# Substitutions in a nanobody designed against an ABM domain-containing protein

Target, an ABM domain-containing protein: MTATNASSGPGFAVLYRWRLHSGSESAFIEAWSKVSGLLRSERGSLGSRLHRGADGLWYSYAQWPSAEARDVAFALGSVDPVASAQMAKAVSERFPEIVLDPVADFMLPMGADGS

Starting nanobody, numbered sequentially rather than by an antibody scheme: QVQLVESGGGLVQAGGSLRLSCAASGLTDDDYVVAWFRRAPGKEREFVAAIILRSERTYYADSVKGRFTISRDHAKNTVSLQMNSLRPEDTAVYYCAARRRSEYVGLTDADGYEYWGQGTRVTVSA

The two are predicted to dock like this:
């Protein structure tokens, strides 16, 4: 066990990357939000954040208790097949996921970093 | 180009075993899921089993758990489905399918798979 936040931090993180069709950004954000919200409420996700990168790509950082927890969640089928299809329609290019092993965590909770 | 070719289907008596193979070419990295689906006459395709190539974690439909094993052979670039204790209700055309990267699409959703083999027929006689 590491000496940093290991007892309260995520055991597994993934970075997803996409290029979107021009003009599809709002539709993508809406569908991504529906799926991500359901993964958190129904399937054990520890949350995710969607980013527009300065390089023109879109990035989603997602946290799970473990790689197994994520895989089990998707073995149950899509949480929202319509929203997943809407995400796919907005995407012009997909990139391999980047698996991340959290080793230290000094992030503030969302909404607390300005206090 | 990703291409998937199934083999190993045939006729077998109930209680018997068969091993299906999916020869997968064009999978350029481990960012894929490979799955088996099956379609019985008059029915829609249903999920059988999946393997996540990076982790080699496996998942099974309830109807086949304990009887079927999906596995990967790195040296041969194949994914196999070992089917034991076969029952007449396992009779179907079995399809190998693959999809790239997770996009929040469940492993069991056939519509999420981009690449499909032609299928191999398995017939289990009573």
């Amino acid at each position: 066990m590491t000496a940093t936040n290991a007892s309260s931090g995520p055991g597994f993180a993934v970075l997803y990357r996409w290029r979107l069709h021009s003009g599809s950004e709002s539709a993508f954000i809406e569908a991504w939000s529906k799926v991500s919200g359901l993964l958190r409420s129904e399937r054990g996700s520890l949350g995710s954040r969607l980013h527009r990168g300065a390089d023109g790509l879109w990035y989603s950082y997602a946290q799970w208790p473990s790689a197994e927890a994520r895989d089990v969640a998707f073995a149950l089928g899509s949480v929202d097949p319509v929203a997943s299809a809407q995400m796919a329609k907005a995407v012009s290019e997909r990139f391999p996921e980047i698996v991340l092993d959290p080793v230290a965590d000094f992030m503030l909770p969302m909404g607390a970093d300005g206090s | 180009q990703v291409q998937l070719v199934e083999s190993g289907g045939g006729l077998v008596q109930a209680g018997g075993s068969l091993r299906l193979s999916c020869a997968a070419s064009g999978l350029t990295d481990d960012d894929y899921v490979v799955a088996w689906f099956r379609r019985a006459p008059g029915k829609e395709r249903e999920f059988v089993a999946a393997i996540i190539l990076r982790s080699e974690r496996t998942y099974y439909a309830d109807s086949v758990k304990g009887r079927f094993t999906i596995s990967r052979d790195h040296a041969k670039n194949t994914v196999s489905l070992q089917m034991n204790s076969l029952r007449p209700e396992d009779t179907a055309v079995y399809y190998c399918a693959a999809r790239r990267r997770s996009e929040y699409v469940g492993l069991t959703d056939a519509d999420g798979y981009e690449y499909w083999g032609q299928g191999t027929r398995v017939t289990v006689s009573a």

All structures and binding outcomes below were computed, not measured.

## D31I

The predicted grip of the D31I variant on the target neither tightened nor loosened. In CDR1, Asp31 had rested against target Pro96 and hydrogen-bonded to the backbone of target Glu97, close to that residue's negative charge. Ile31 made no lasting contact, and binder Arg54 and Arg57 lost their salt bridges. Relief of charge repulsion and a new hydrogen bond from binder Tyr32 to target Asp71 may have offset these losses. The starting design remained the parent.

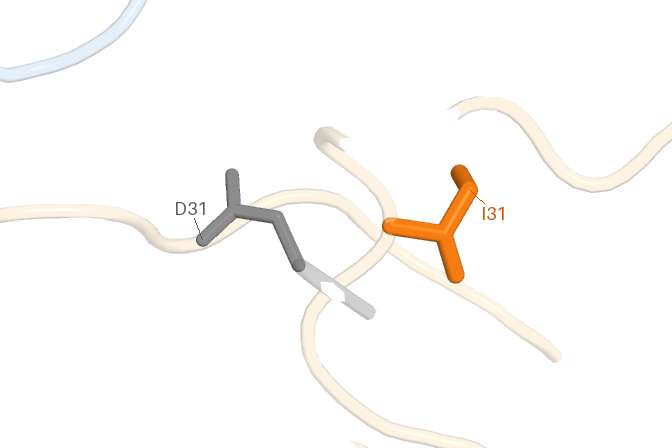
D31I is shown with the old binder overlaid on the new pose, the old side chain gray and the new one orange; target residues, blue in close-ups, are too distant to appear here. Here and below, any dashes link polar atoms that lie close in one sampled model; the discussion ignores those that don't recur across predictions.

## R99Q

With R99Q engineered into the binder, the target was predicted to find it a far tighter partner. Arg99 in CDR3 had no stable target contact, whereas Gln99 hydrogen-bonded to target Arg94. That arginine also gained contacts with binder Ser102 and the backbone of binder Arg100. Replacing a positive side chain with a neutral, polar one plausibly let the loop settle around it. R99Q was carried forward.

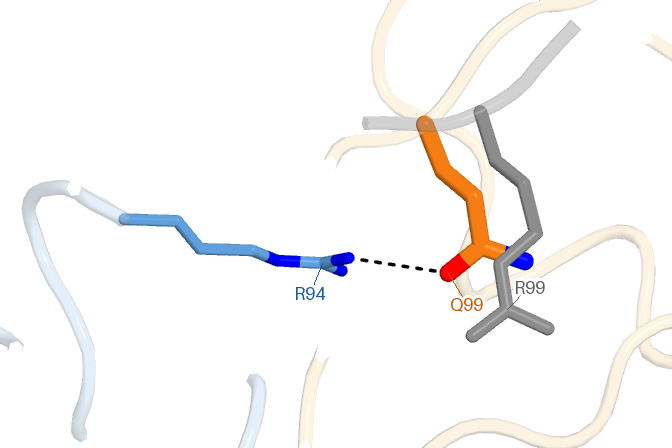
R99Q is shown with target Arg94.

## D109S

The binder carrying D109S underperformed the parent in modelled binding. Asp109 in CDR3 had lain against target Ser78 and hydrogen-bonded to its backbone, while Ser109 held no persistent contact. Serine was probably too short to replace the carboxylate as an acceptor there. Asp109 was retained.

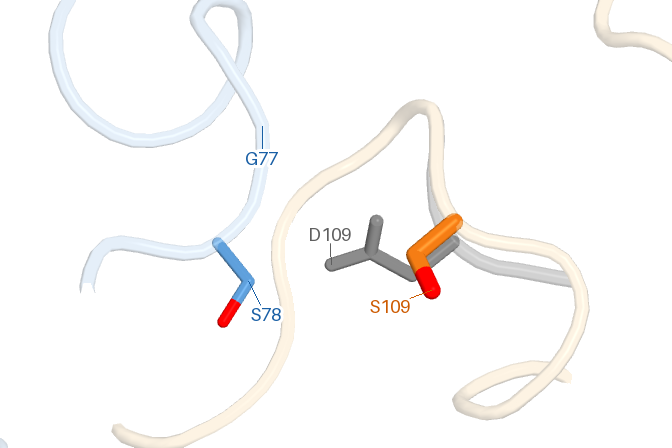
D109S is shown with target Gly77 and Ser78.

## R57K

The computed hold of the R57K variant was about the same as the parent's. Arg57 in CDR2 had contacted target Glu68 and formed a salt bridge with target Asp71, but Lys57 only grazed these helix residues. Either the bridge contributed little, or a new hydrogen bond between binder Glu103 and target Ser48 compensated. The substitution was not kept.

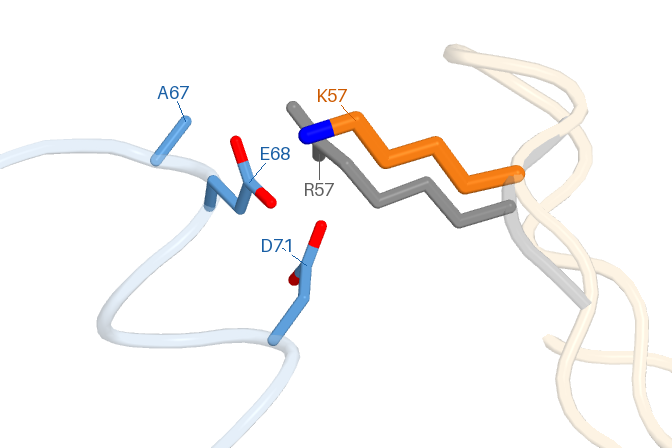
R57K is shown with target Ala67, Glu68 and Asp71.

## V105Y

Introducing V105Y gave the target a tighter predicted partner. Val105 in CDR3 had only brushed target Phe74 and Arg94, whereas Tyr105 lay against Ser84 and Ala88 on a target helix. These small residues probably left a surface that an aromatic ring could cover and valine could not. Binder Arg101 also gained contact with target Arg70, although some neighbouring CDR3 contacts were lost. V105Y joined R99Q in the parent.

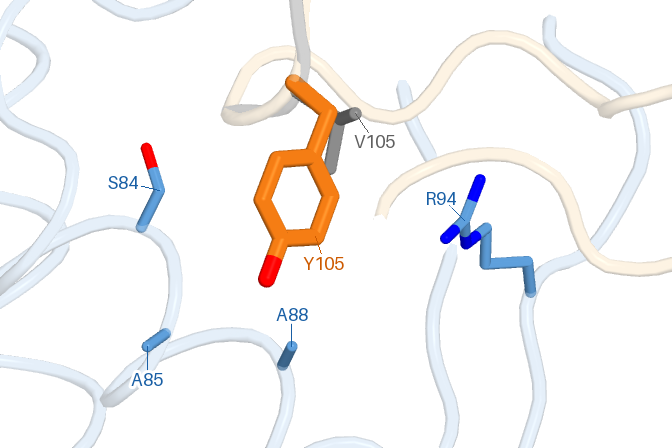
V105Y is shown with target Ser84, Ala85, Ala88 and Arg94.

## Y59R

The variant bearing Y59R roughly matched the parent in predicted binding. Tyr59 in CDR2 had spanned target Asp71, Val72 and Ala75, of which Arg59 kept only Ala75. No salt bridge formed with Asp71 despite the complementary charge. New contacts elsewhere, including a hydrogen bond from binder Ser55 to target Asp71, may have balanced the lost packing. Tyr59 stayed.

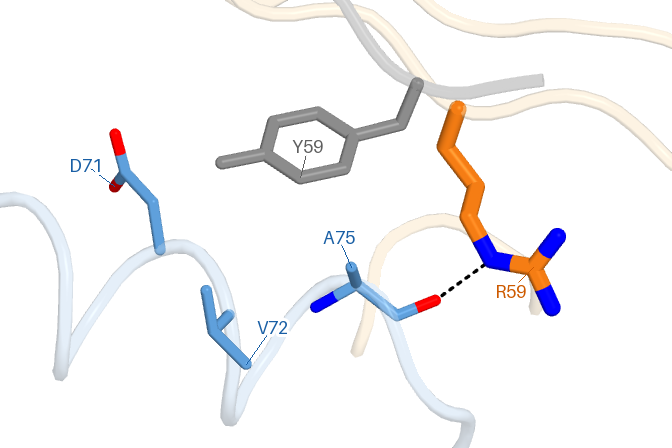
Y59R is shown with target Asp71, Val72 and Ala75.

## R54V

The modelled grip of the R54V variant was essentially unchanged. Arg54 in CDR2 had formed a salt bridge with target Glu97, while Val54 made no sustained contact. Binder Gln99 and Arg100 meanwhile gained contacts with target Arg94. As with R57K, a CDR2 salt bridge appeared dispensable when other contacts could adjust. The parent kept Arg54.

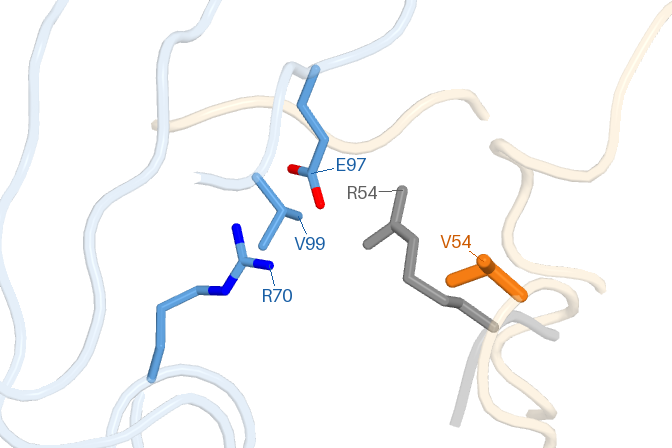
R54V is shown with target Arg70, Glu97 and Val99.

## L107I

With L107I built in, the binder was predicted to be a looser partner. Both Leu107 and Ile107 in CDR3 sat against target Phe74 and Ala75 and made a main-chain hydrogen bond with Phe74. Binder Tyr59 lost contact with target Val72, but that had also happened without penalty in R54V. The contacts therefore did not explain the decline, though branching closer to the backbone may have fitted less well. Leu107 was retained.

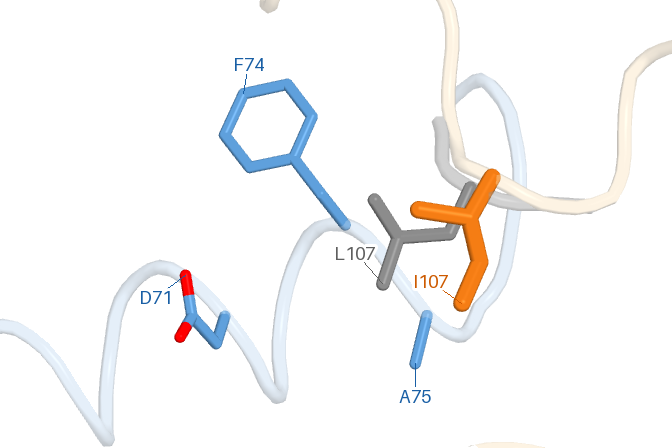
L107I is shown with target Asp71, Phe74 and Ala75.

## Y104Q

The binder carrying Y104Q fell far short of the parent in computed binding. Tyr104 in CDR3 had nestled among target Trp18, Ser84, Met87, Ala88 and Val91. Gln104 kept the backbone hydrogen bond to Ser84 but touched only Ser84 and Met87. A smaller, polar side chain probably left this largely hydrophobic pocket underfilled. The substitution was discarded.

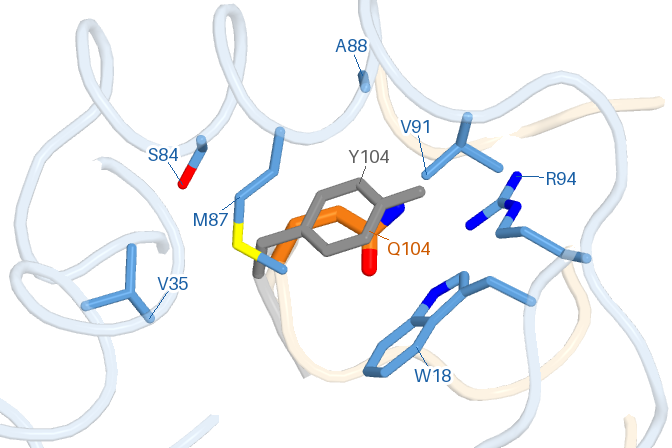
Y104Q is shown with target residues including Trp18, Ser84, Met87, Ala88 and Val91.

## Y105R

The predicted grip of the Y105R variant loosened sharply. Tyr105 had covered target Ser84 and Ala88, whereas Arg105 gave up that packing and placed a positive charge near target Arg94. Binder Arg101, Ser102 and Tyr104 also lost contacts. Charge repulsion likely compounded the loss of the ring and disturbed the surrounding CDR3 loop. Tyr105 stayed in the parent.

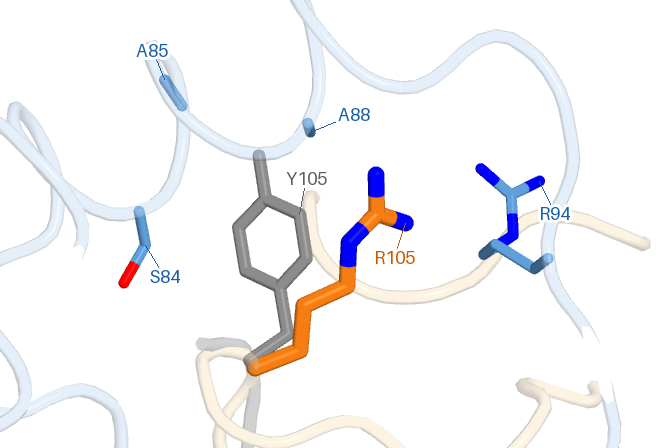
Y105R is shown with target Ser84, Ala85, Ala88 and Arg94.

## R100L

Once R100L was introduced, the target was expected to find the binder a tighter partner. Arg100 in CDR3 had contacted target Pro96 and hydrogen-bonded through its backbone to target Arg94. Leu100 preserved both interactions and added packing against target Arg94 and Phe95. A nonpolar side chain probably suited this strand because it could cover it without bringing a like charge near Arg94. Binder Asp31 lost both its hydrogen bond and its unfavorable charge pairing with target Glu97. R100L was carried forward with R99Q and V105Y.

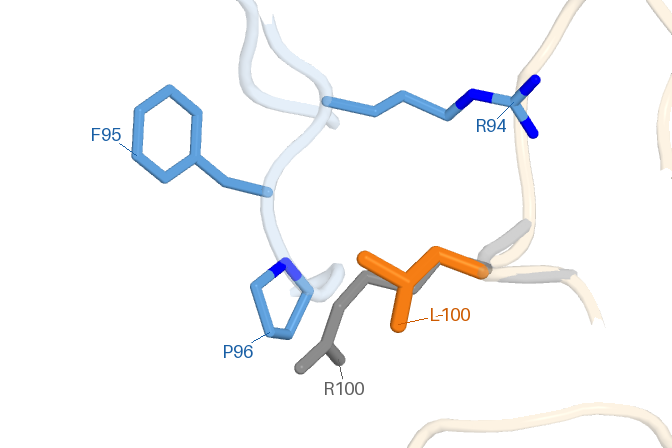
R100L is shown with target Arg94, Phe95 and Pro96.

## E114Y

The binder with E114Y was about level with the parent in modelled binding. Glu114 in CDR3 had rested against target Arg94 and formed a salt bridge with it. Tyr114 kept the packing and made a hydrogen bond instead, while binder Leu100 lost its contacts with that arginine. Tyrosine seemed an adequate alternative partner for Arg94 but offered no net gain, and Glu114 was retained.

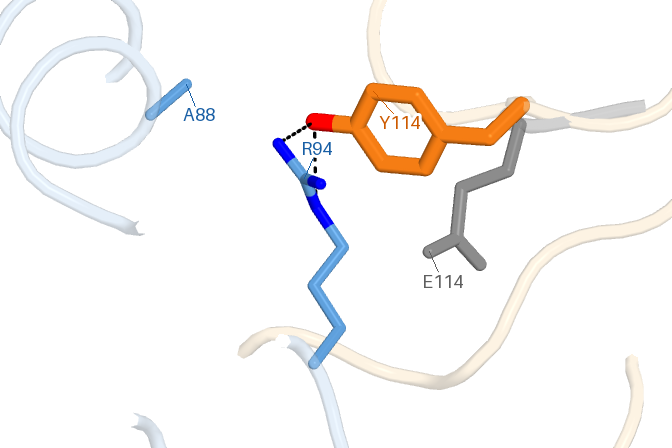
E114Y is shown with target Ala88 and Arg94.

## Y104T

The computed hold of the Y104T variant weakened greatly. Like glutamine at this CDR3 position, Thr104 kept the backbone hydrogen bond to target Ser84 and the packing against Ser84 and Met87, but lost tyrosine's reach to target Trp18, Ala88 and Val91. A new hydrogen bond from binder Tyr105 to the backbone of target Ala85 did not make up the difference. This again suggested that the pocket needed filling, and the parent was unchanged.

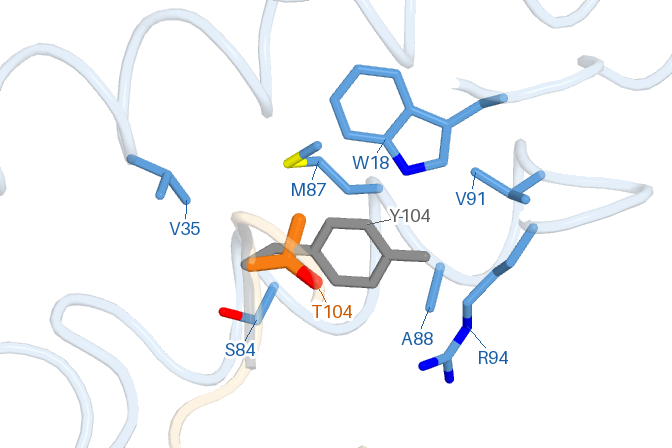
Y104T is shown with target residues including Trp18, Ser84, Met87, Ala88 and Val91.

## Y104I

Engineering in Y104I made the binder a looser predicted partner. Ile104 preserved the backbone hydrogen bond and tyrosine's contacts with target Trp18, Ser84, Met87 and Ala88, but did not reach Val91. Binder Leu100 also lost its backbone hydrogen bond to target Arg94. The penalty was milder than with glutamine or threonine, consistent with hydrophobic bulk partly replacing the aromatic ring. Tyr104 was kept.

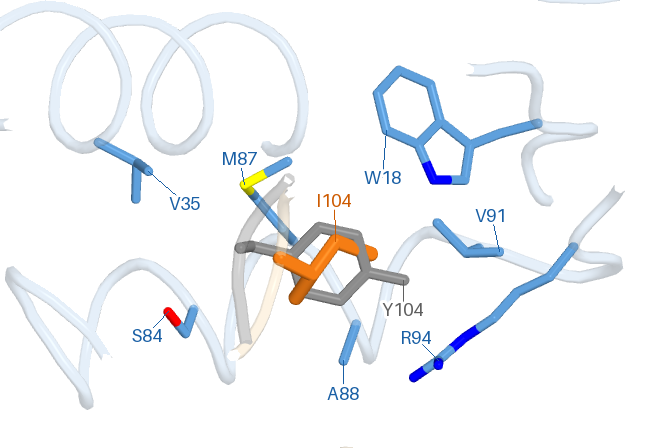
Y104I is shown with target residues including Trp18, Ser84, Met87, Ala88 and Val91.

## E103I

The variant carrying E103I trailed the parent by a wide margin in predicted binding. Glu103 in CDR3 had lain against target Tyr16 and Trp18 and hydrogen-bonded to target Trp32 and Ser60. Ile103 touched target Tyr16, Trp18, Trp32, Val35 and Met87 but could not form those bonds, and binder Ser102 lost contact with target Arg94. Despite its aromatic lining, the site appeared to need an acceptor for its polar groups more than extra nonpolar contact. Glu103 stayed.

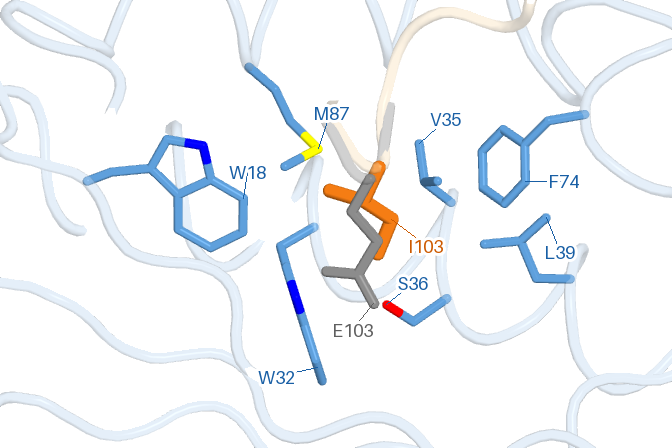
E103I is shown with target residues including Trp18, Trp32, Val35 and Met87.

## L107W

The modelled grip of the L107W variant loosened. Trp107 kept leucine's main-chain hydrogen bond to target Phe74 and its packing against Phe74 and Ala75, and also reached target Asp71. However, binder Tyr59, Arg101 and Tyr104 lost contact with target Val72, Arg70 and Val91, respectively. Accommodating the large ring in CDR3 may have displaced these other side chains. The substitution was not adopted.

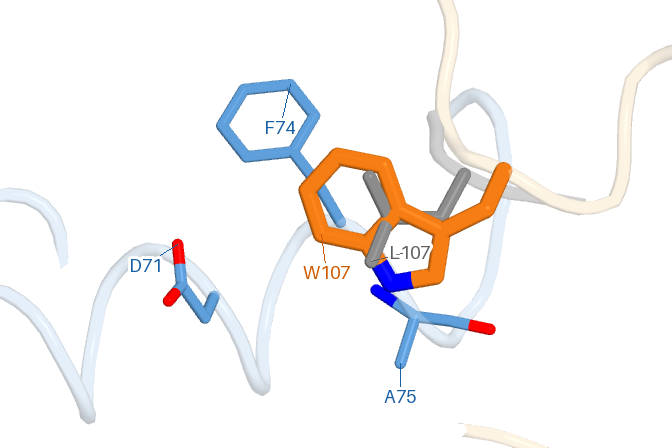
L107W is shown with target Asp71, Phe74 and Ala75.

## Y105Q

With Y105Q in place, the target was predicted to find the binder a looser partner. Tyr105 had sat firmly against target Ser84 and Ala88, whereas Gln105 only skimmed these residues and target Phe74 and Arg94. This resembled the marginal contact of the original valine and supported a role for the ring. The decline was smaller than with arginine, plausibly because glutamine carried no repelling charge. Tyr105 was retained.

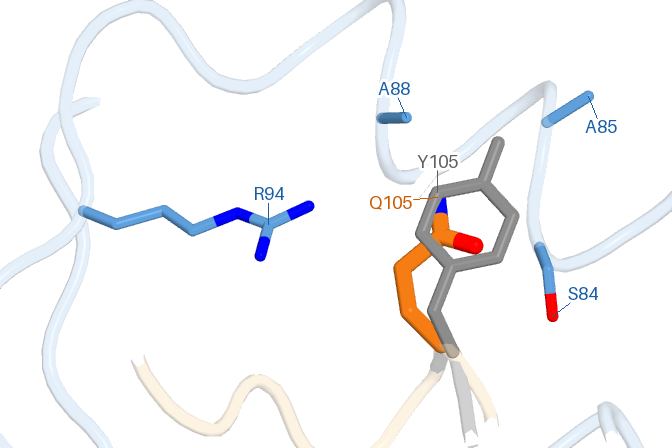
Y105Q is shown with target Ser84, Ala85, Ala88 and Arg94.

## R99Q, R100L and V105Y together

The best design combined R99Q, R100L and V105Y, all in CDR3. It was predicted to bind far better than the starting nanobody, and its interface was modelled with confidence.

Final sequence: QVQLVESGGGLVQAGGSLRLSCAASGLTDDDYVVAWFRRAPGKEREFVAAIILRSERTYYADSVKGRFTISRDHAKNTVSLQMNSLRPEDTAVYYCAAQLRSEYYGLTDADGYEYWGQGTRVTVSA

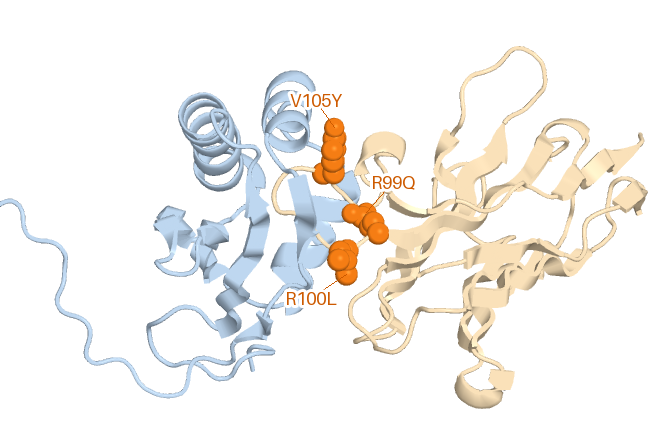
The whole final complex is shown with the target pale blue, the binder pale orange and the side chains changed by R99Q, R100L and V105Y as orange spheres.

## What the predictions favored

The predictions favored an interface carried by CDR3. Binder position 103 preferred a hydrogen-bond acceptor, glutamate, facing target Trp32 and Ser60. Positions 104 and 105 did best with tyrosine, the first filling the pocket around target Trp18, Met87 and Val91 and the second covering target Ser84 and Ala88. Binder Leu107 suited target Phe74 and Ala75, and binder Asp109 reached the backbone of target Ser78.

Around target Arg94, predicted binding improved when binder arginines gave way to neutral residues: polar glutamine at 99 and nonpolar leucine at 100. The Gln99 hydrogen bond was absent from the final model, so removing the charge may have mattered more than that bond. Binder position 114 accepted either glutamate or tyrosine, and the substitutions tried at 31, 54, 57 and 59 made little difference.

The predictions argued against arginine at binder positions 99, 100 and 105, smaller nonaromatic residues at 104 and 105, a β-branched or much larger residue at 107, and a short, neutral one at 109. They also strongly disfavored trading the hydrogen bonds of Glu103 for additional hydrophobic contact.